Designing a minibinder for ribosomal protein eL31

The target was eL31, a protein of the large ribosomal subunit, from jawed vertebrates.

Target sequence: MAPTKKGGEKKKGRSAINEVVTREYTINVHKRIHGVGFKRRAPRALKEIRKFAMKEMGTPDVRIDTRLNKAVWAKGIRNVPYRIRVRLSRKRNEDEDSPNKLYTLVTYVPVTTFKGLQTVNVDEN

The starting design was an 83-residue minibinder: SRRAAELIREILRLLRRMAREEDGPLGPRQIREAEEYVELGDDDDKVEFSEAFLEMPEGTIVNDNIRELMRLFEELAEDLRAQ

The two are predicted to dock like this:
């Protein structure tokens, strides 16, 4: 079975998913909610942010911090920010009954400008 | 429906209480718009808003009022869809 181990080519992906890590991203919310009806924009923006975090961190358990919720809704359901800076933190789940050992917390990073901001690791060492 | 009316009243009461909280989990415009949809929206608007509110992940709920709101919104959407 495992003979098929053509080497460790596939190990990197699984090792990364088990790590506690924190990264900051700028999310283009405008692009992700293009064409969405006015009554659904802020909720859809939150849904798209959760999808982004799930994809980037590889955890099905994604939790959005209340300050991020407030930032998305700050100007009402219709007027969602074009871009938003977030911090994605993959953390160990303390609930022993949870089916997932890790979860991702998405927090809001207030910024005055998005110019020059890139995806960065926040060193946990 | 009578159940829906009761749920709406409970949701509004809770939203108004949360609006008075310092550092509460919901923004002031979010609360106002939730009140508008729940009180003045048609059934489709109420269901759509309820479903949107329920997208909030359980792990971000550090407040019993949010947990109760989620429960109330879920019940409201279910009741309205059954009609």
């Amino acid at each position: 079975m495992a003979p098929t181990k053509k080497g460790g080519e596939k190990k990197k992906g699984r090792s990364a998913i088990n790590e506690v890590v924190t990264r900051e991203y700028t999310i283009n919310v405008h692009k992700r909610i293009h064409g969405v009806g006015f009554k659904r924009r802020a909720p859809r923006a939150l849904k798209e942010i959760r999808k982004f975090a799930m994809k980037e961190m590889g955890t099905p358990d994604v939790r959005i911090d209340t300050r991020l919720n407030k930032a998305v809704w700050a100007k009402g359901i219709r007027n969602v920010p074009y871009r938003i800076r977030v911090r994605l933190s993959r953390k160990r789940n303390e609930d022993e009954d949870s089916p997932n050992k890790l979860y991702t917390l998405v927090t809001y990073v207030p910024v005055t400008t998005f110019k020059g901001l890139q995806t960065v690791n926040v060193d946990e060492n | 429906s009578r159940r829906a009316a009761e749920l709406i009243r409970e949701i509004l009461r809770l939203l108004r209480r949360m609006a008075r909280e310092e550092d509460g989990p919901l923004g002031p415009r979010q609360i106002r718009e939730a009140e508008e949809y729940v009180e003045l929206g048609d059934d489709d608007d109420k269901v759509e808003f309820s479903e949107a509110f329920l997208e909030m992940p359980e792990g971000t709920i550090v407040n019993d009022n949010i947990r109760e709101l989620m429960r109330l919104f879920e019940e409201l959407a279910e009741d309205l869809r059954a009609q």

The site was a strongly basic face of the target, running from Lys39 and Arg40 to Arg50 and from Arg63 through Lys70 to Arg78. Among its charges lay greasier side chains, including Leu46, Trp73 and Ile77. The binder met it with its second and third helices and neighbouring loops. Every structure and outcome here is a computational prediction, and none comes from an assay. Each step edited the parent, meaning the best design so far.

1. Arg29→Tyr with Asp45→Trp probably made a far worse binder, by prediction. In the parent, Arg29 on helix 2 lay against the target's Lys75 and Gly76, while Asp45 on helix 3 formed a salt bridge with target Lys39. The variant could not be placed reliably. Tryptophan cannot make that bridge, but either bulky ring could have been responsible.

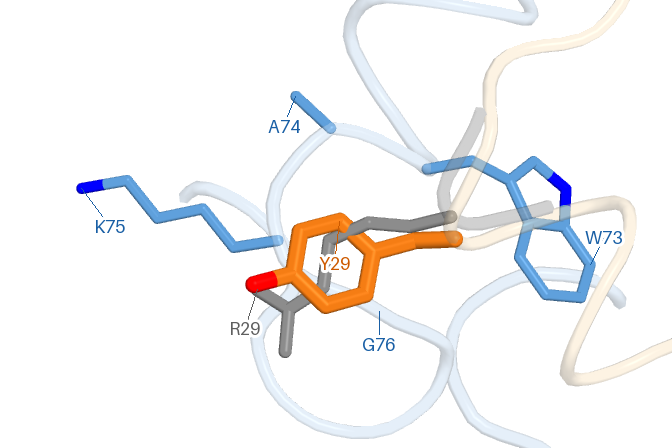
Arg29→Tyr beside target Trp73, Ala74, Lys75 and Gly76, with the old side chain in gray, the new one in orange and target residues in blue. Each close-up shows one of several predicted models, with close polar atoms joined by dashes; the text follows the consensus of the predictions, so the two can differ.

2. The computed verdict on Gln30→Glu with Tyr37→Glu was sharply reduced binding. Both sat on helix 2, where Gln30 had hydrogen-bonded to target Asn69 and touched Trp73, and Tyr37 had rested on target Lys39 and Ile77. No dependable pose emerged. Acid might seem a natural match for a basic site, but here it replaced side chains that met uncharged surface.

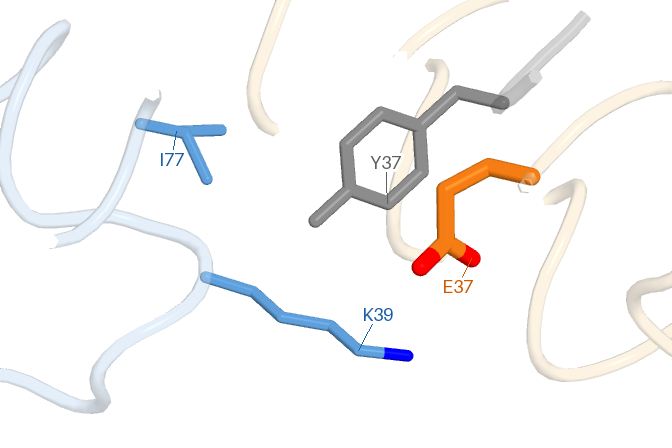
Tyr37→Glu with target Lys39 and Ile77.

3. Leu26→Pro with Glu48→Asp brought a large loss of predicted affinity. Loop residue Leu26 had only grazed target Asn69 and Lys70, and Glu48 on helix 3 had leaned on target Arg40. The variant's position was uncertain. Proline restricts the backbone and aspartate has less reach than glutamate, so either may have mattered.

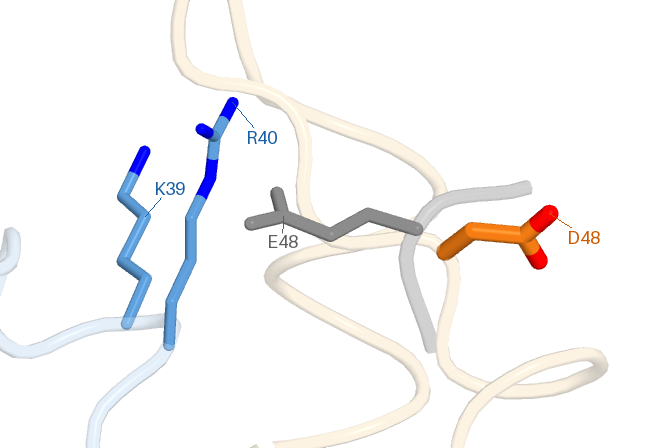
Glu48→Asp near target Lys39 and Arg40.

4. With Phe49→Leu, the binder's modelled hold on the target loosened. Phe49 on helix 3 had nestled against the target's Trp73 and Ile77, whereas leucine made no lasting contact. Both are hydrophobic, so the ring's size and flat shape were probably what let it reach this patch.

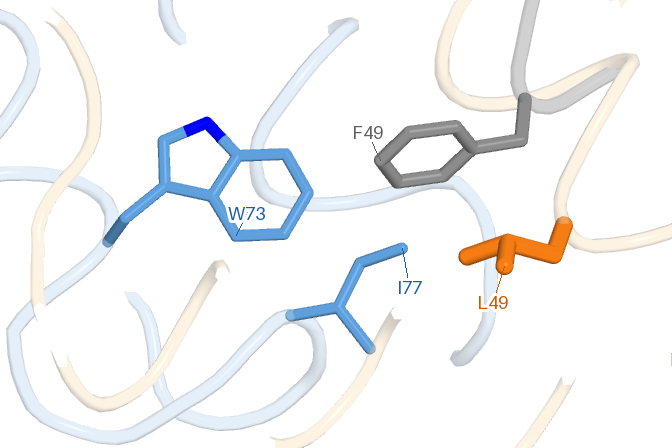
Phe49→Leu with target Trp73 and Ile77.

5. Predicted binding for Gly24→Glu with Arg67→Glu was much stronger than for the parent, and both edits were carried forward. Loop position 24 kept its backbone hydrogen bond to target Lys70, and the binder's position 67, on helix 4, had no stable contact before or after. Elsewhere, Arg29 gained target Ala74, Pro57 gained target Leu46 and Lys47, and Tyr37 lost target Lys39. A more negative binder plausibly suited the basic site, though neither edit can be credited alone.

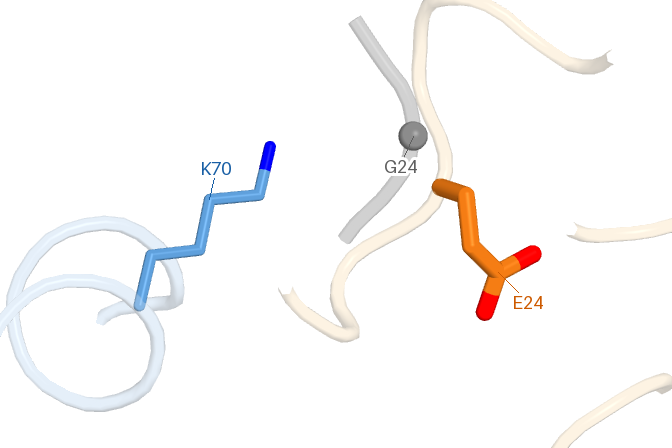
Gly24→Glu beside target Lys70.

6. Arg29→Gln probably gave a worse binder, according to the prediction. Arginine had stretched along the target's Ala74, Lys75 and Gly76, but glutamine touched only Ala74. Although the edit removed a positive charge near a basic surface, arginine's long reach along this loop apparently counted for more.

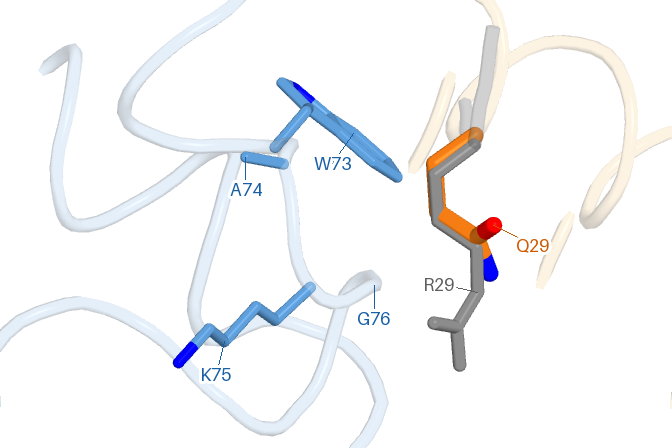
Arg29→Gln alongside target Trp73, Ala74, Lys75 and Gly76.

7. For Gly27→Tyr, the computed verdict was greatly reduced binding. This loop glycine had just brushed target Asn69 and Lys70, and the variant had no trustworthy pose. The ring may not have fitted, or the loop may have needed a backbone shape that glycine adopts most easily.

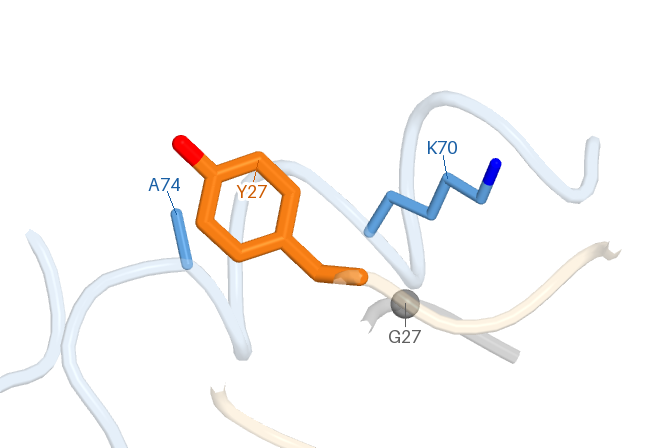
Gly27→Tyr near target Lys70 and Ala74.

8. Gln30→Ile with Ala52→Glu led to a steep fall in predicted affinity. Isoleucine could not reproduce Gln30's hydrogen bond to target Asn69. Ala52, on helix 3, had lightly touched target Lys39, Arg40, Pro43 and Ile77, where a larger, charged side chain may have been crowded. The complex was too uncertain to tell these explanations apart.

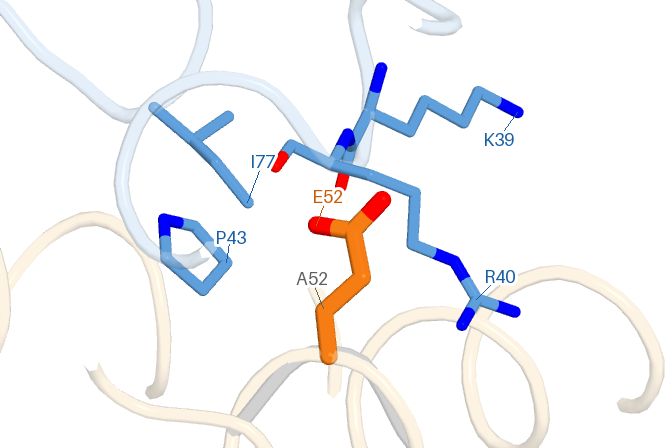
Ala52→Glu, laid onto the parent's pose, with target Lys39, Arg40, Pro43 and Ile77.

9. With Lys46→Leu, the predicted hold loosened drastically. The binder's Lys46, on helix 3, had made no persistent contact with the target, yet the variant could not be docked with any certainty. The contacts did not explain this result.

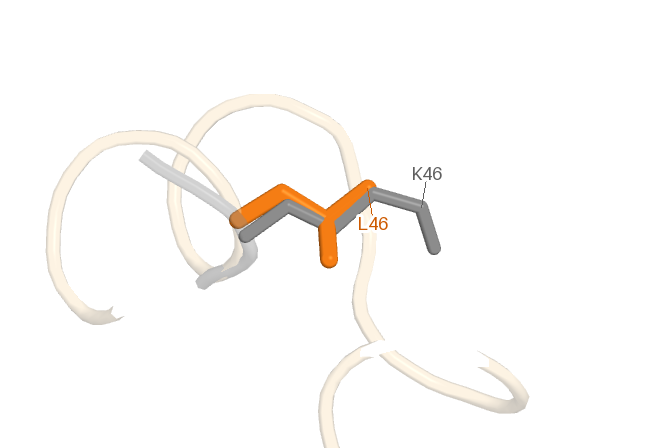
Lys46→Leu, laid onto the parent's pose, with no target residue close enough to draw.

10. Modelled binding for Glu24→Arg with Arg29→Lys was far weaker than for the parent. Position 24 still bonded to target Lys70 through its backbone, and Lys29 kept target Lys75 and Gly76 but lost Ala74. Other contacts shifted: Thr60 gained a backbone bond with target Ile64, while Pro57 left target Leu46 and Ile64 and Glu58 lost its backbone bond to target Arg50. Reversing the charge at 24 may have repelled the target, but the lysine could also have contributed.

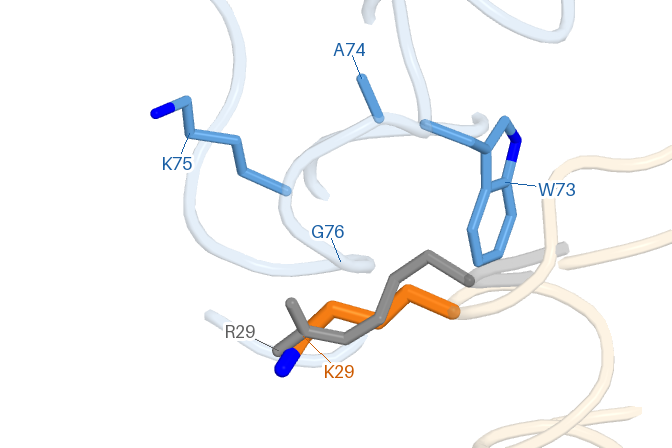
Arg29→Lys with target Trp73, Ala74, Lys75 and Gly76.

11. Arg29→Tyr with Glu33→Leu was predicted to make a much poorer binder. Glu33, one helical turn from Arg29, had touched target Gly76 and Ile77 and hydrogen-bonded to the Ile77 backbone, which a leucine side chain cannot do. No reliable pose was found, perhaps because both of the binder's holds on this target loop changed at once.

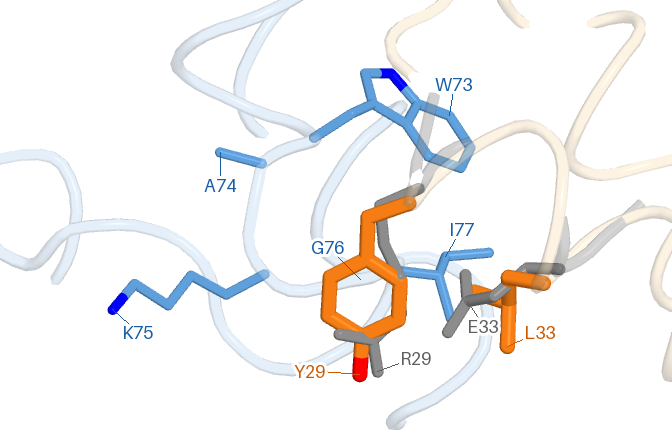
Arg29→Tyr and Glu33→Leu beside target Trp73, Ala74, Lys75, Gly76 and Ile77.

12. The verdict on Arg29→Ile with Glu48→Asp was a severe drop in computed binding. In this parent, Glu48 formed salt bridges with target Lys39 and Arg40, while Arg29 lay along target Ala74 to Gly76. The variant's placement was unresolved. Both replacements were shorter, so lost reach was a plausible cause at either position.

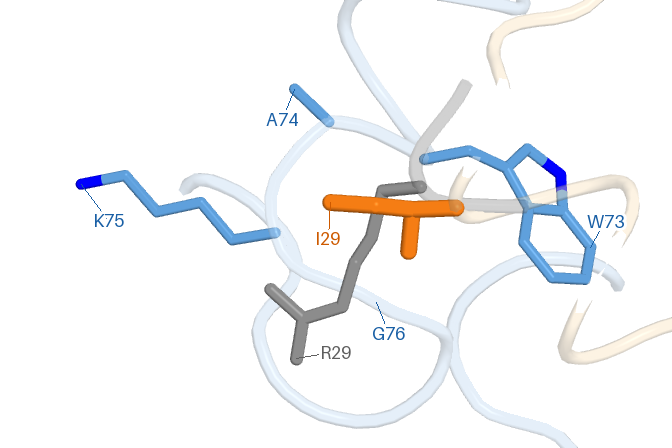
Arg29→Ile near target Trp73, Ala74, Lys75 and Gly76.

13. Pro57→Phe gave a gain in predicted affinity and became the new parent. At the end of helix 3, proline had touched target Leu46, Lys47 and Ile64, but phenylalanine settled against Asn69 and Trp73 instead. The interface rearranged: Glu24 gained a salt bridge with the target's Arg67, Leu26 reached target Trp73, and Gln30 bonded to the backbone of target Lys70. Pro25 lost target Thr66, and Arg29 lost target Ala74 and Gly76. Aromatic contact with Trp73 probably favored this arrangement.

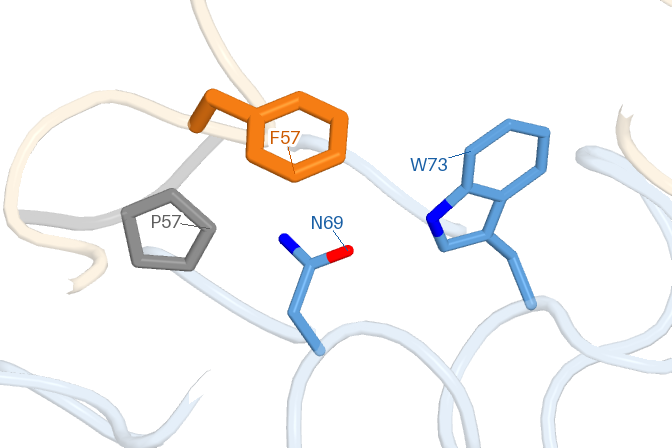
Pro57→Phe with target Asn69 and Trp73, the old binder laid onto the new pose.

14. With Glu55→Asp, the modelled hold was essentially unchanged, and the parent was retained. Either acid at this helix 3 position formed a salt bridge with target Arg40. Arginine's flexibility may have made up for the shorter partner.

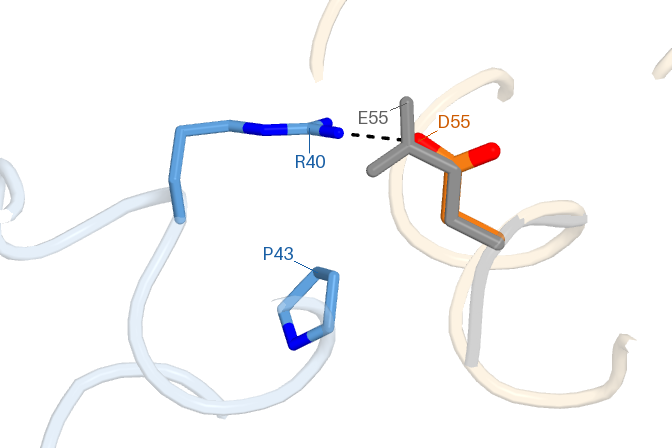
Glu55→Asp beside target Arg40 and Pro43.

15. Predicted binding for Phe57→Leu fell far below the parent's. Leucine lost target Trp73 and only skimmed Asn69. The Glu24 bridge to target Arg67 and a Thr60 hydrogen bond to target Asn69 also disappeared, and new contacts, including Phe53 against target Trp73, did not compensate. As at position 49, hydrophobicity alone seemed a poor substitute for a ring.

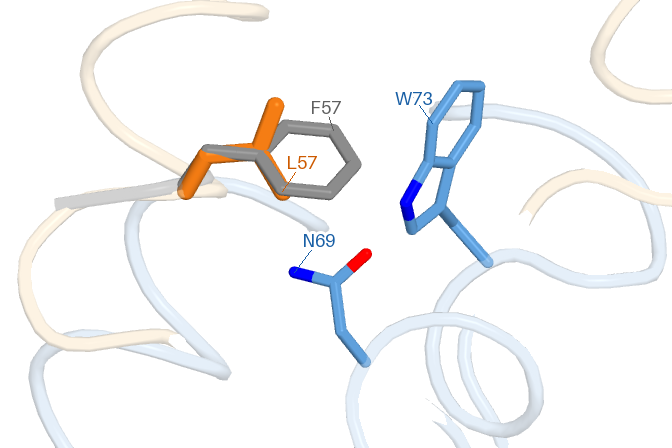
Phe57→Leu with target Asn69 and Trp73.

16. Glu24→Gln with Glu58→Gln was probably a neutral change in predicted binding, so the parent stayed. These loop residues lost their salt bridges to target Arg67 and Arg50, respectively, but kept their backbone hydrogen bonds to target Lys70 and Arg50. The bridges apparently added little, as is common for charge pairs exposed to water.

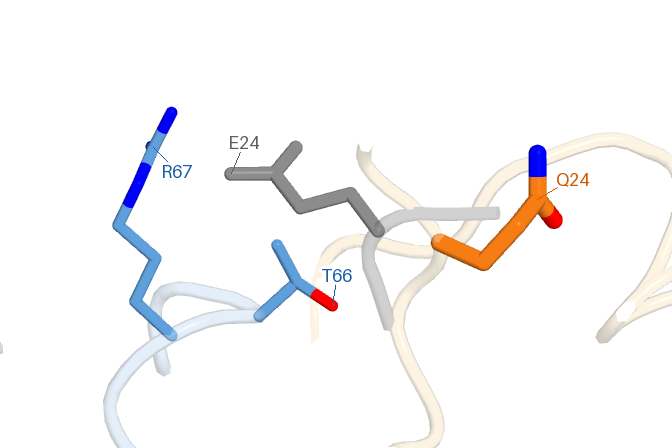
Glu24→Gln near target Thr66 and Arg67.

17. The computed verdict on Glu24→Gln with Gln30→Glu was heavily reduced binding. Gln24 lost the bridge to target Arg67 and this time the backbone bond to Lys70 too. Gln30 had bonded to the backbone of target Lys70 and touched Lys70, Trp73 and Ala74, whereas Glu30 kept only Trp73. New hydrogen bonds from Arg29 and Glu33 did not make up for this. Since Gln24 was tolerated in step 16, Glu30 was the likelier cause: a charged glutamate cannot donate a hydrogen bond to a backbone carbonyl.

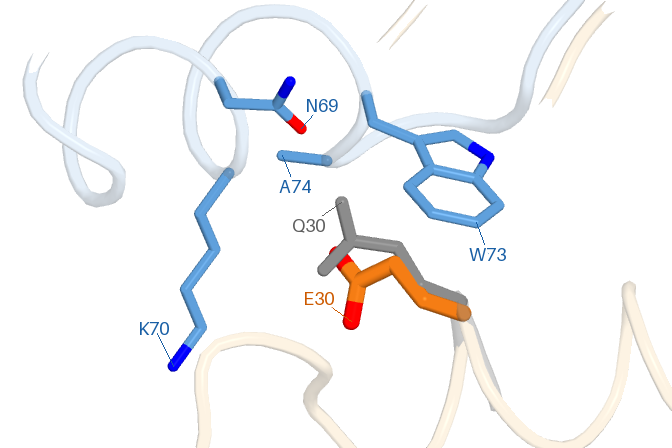
Gln30→Glu with target Asn69, Lys70, Trp73 and Ala74.

The best design came from step 13 and carried Gly24→Glu, Arg67→Glu and Pro57→Phe. Its predicted binding was far better than the starting design's, and its interface was modelled with confidence.

Final sequence: SRRAAELIREILRLLRRMAREEDEPLGPRQIREAEEYVELGDDDDKVEFSEAFLEMFEGTIVNDNIEELMRLFEELAEDLRAQ

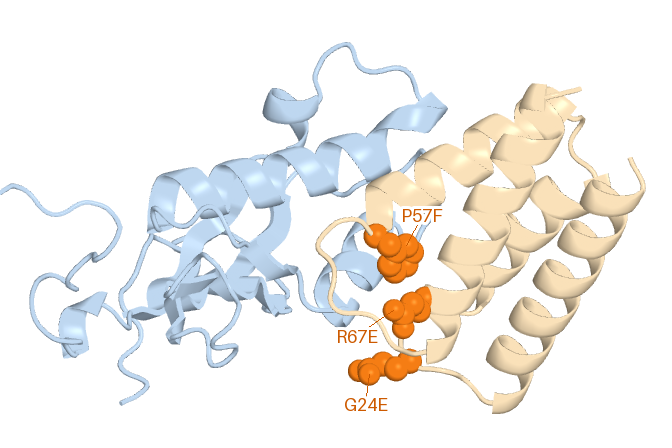
The final complex, with the target in pale blue, the binder in pale orange and side chains that differ from the start as orange spheres.

The predictions favor a binder that covers the target's Trp73 and Ile77 with large nonpolar side chains. The binder's Phe57 and Phe49 did this, and leucine was predicted to be weaker at both. Leu26 and Met56 joined them, though neither was tested alone. Along helix 2, the predictions favor a long arginine at 29, a hydrogen-bond-donating glutamine at 30 and a glutamate at 33 to meet the target's Ile77 backbone, with the last two resting on paired edits. The binder's Gly59 and Ile61 added backbone hydrogen bonds to target Ile64.

Around that core, the predictions favor acids: Asp45 and Glu48 facing target Lys39, and Glu51 and either acid at 55 facing target Arg40. The salt bridges from binder positions 24 and 58 appeared dispensable. They argue against bulk at Gly27 and leucine at the binder's Lys46, and, less directly, against positive charge at 24, a shorter acid at 48, and glutamate at 30, 37 or 52.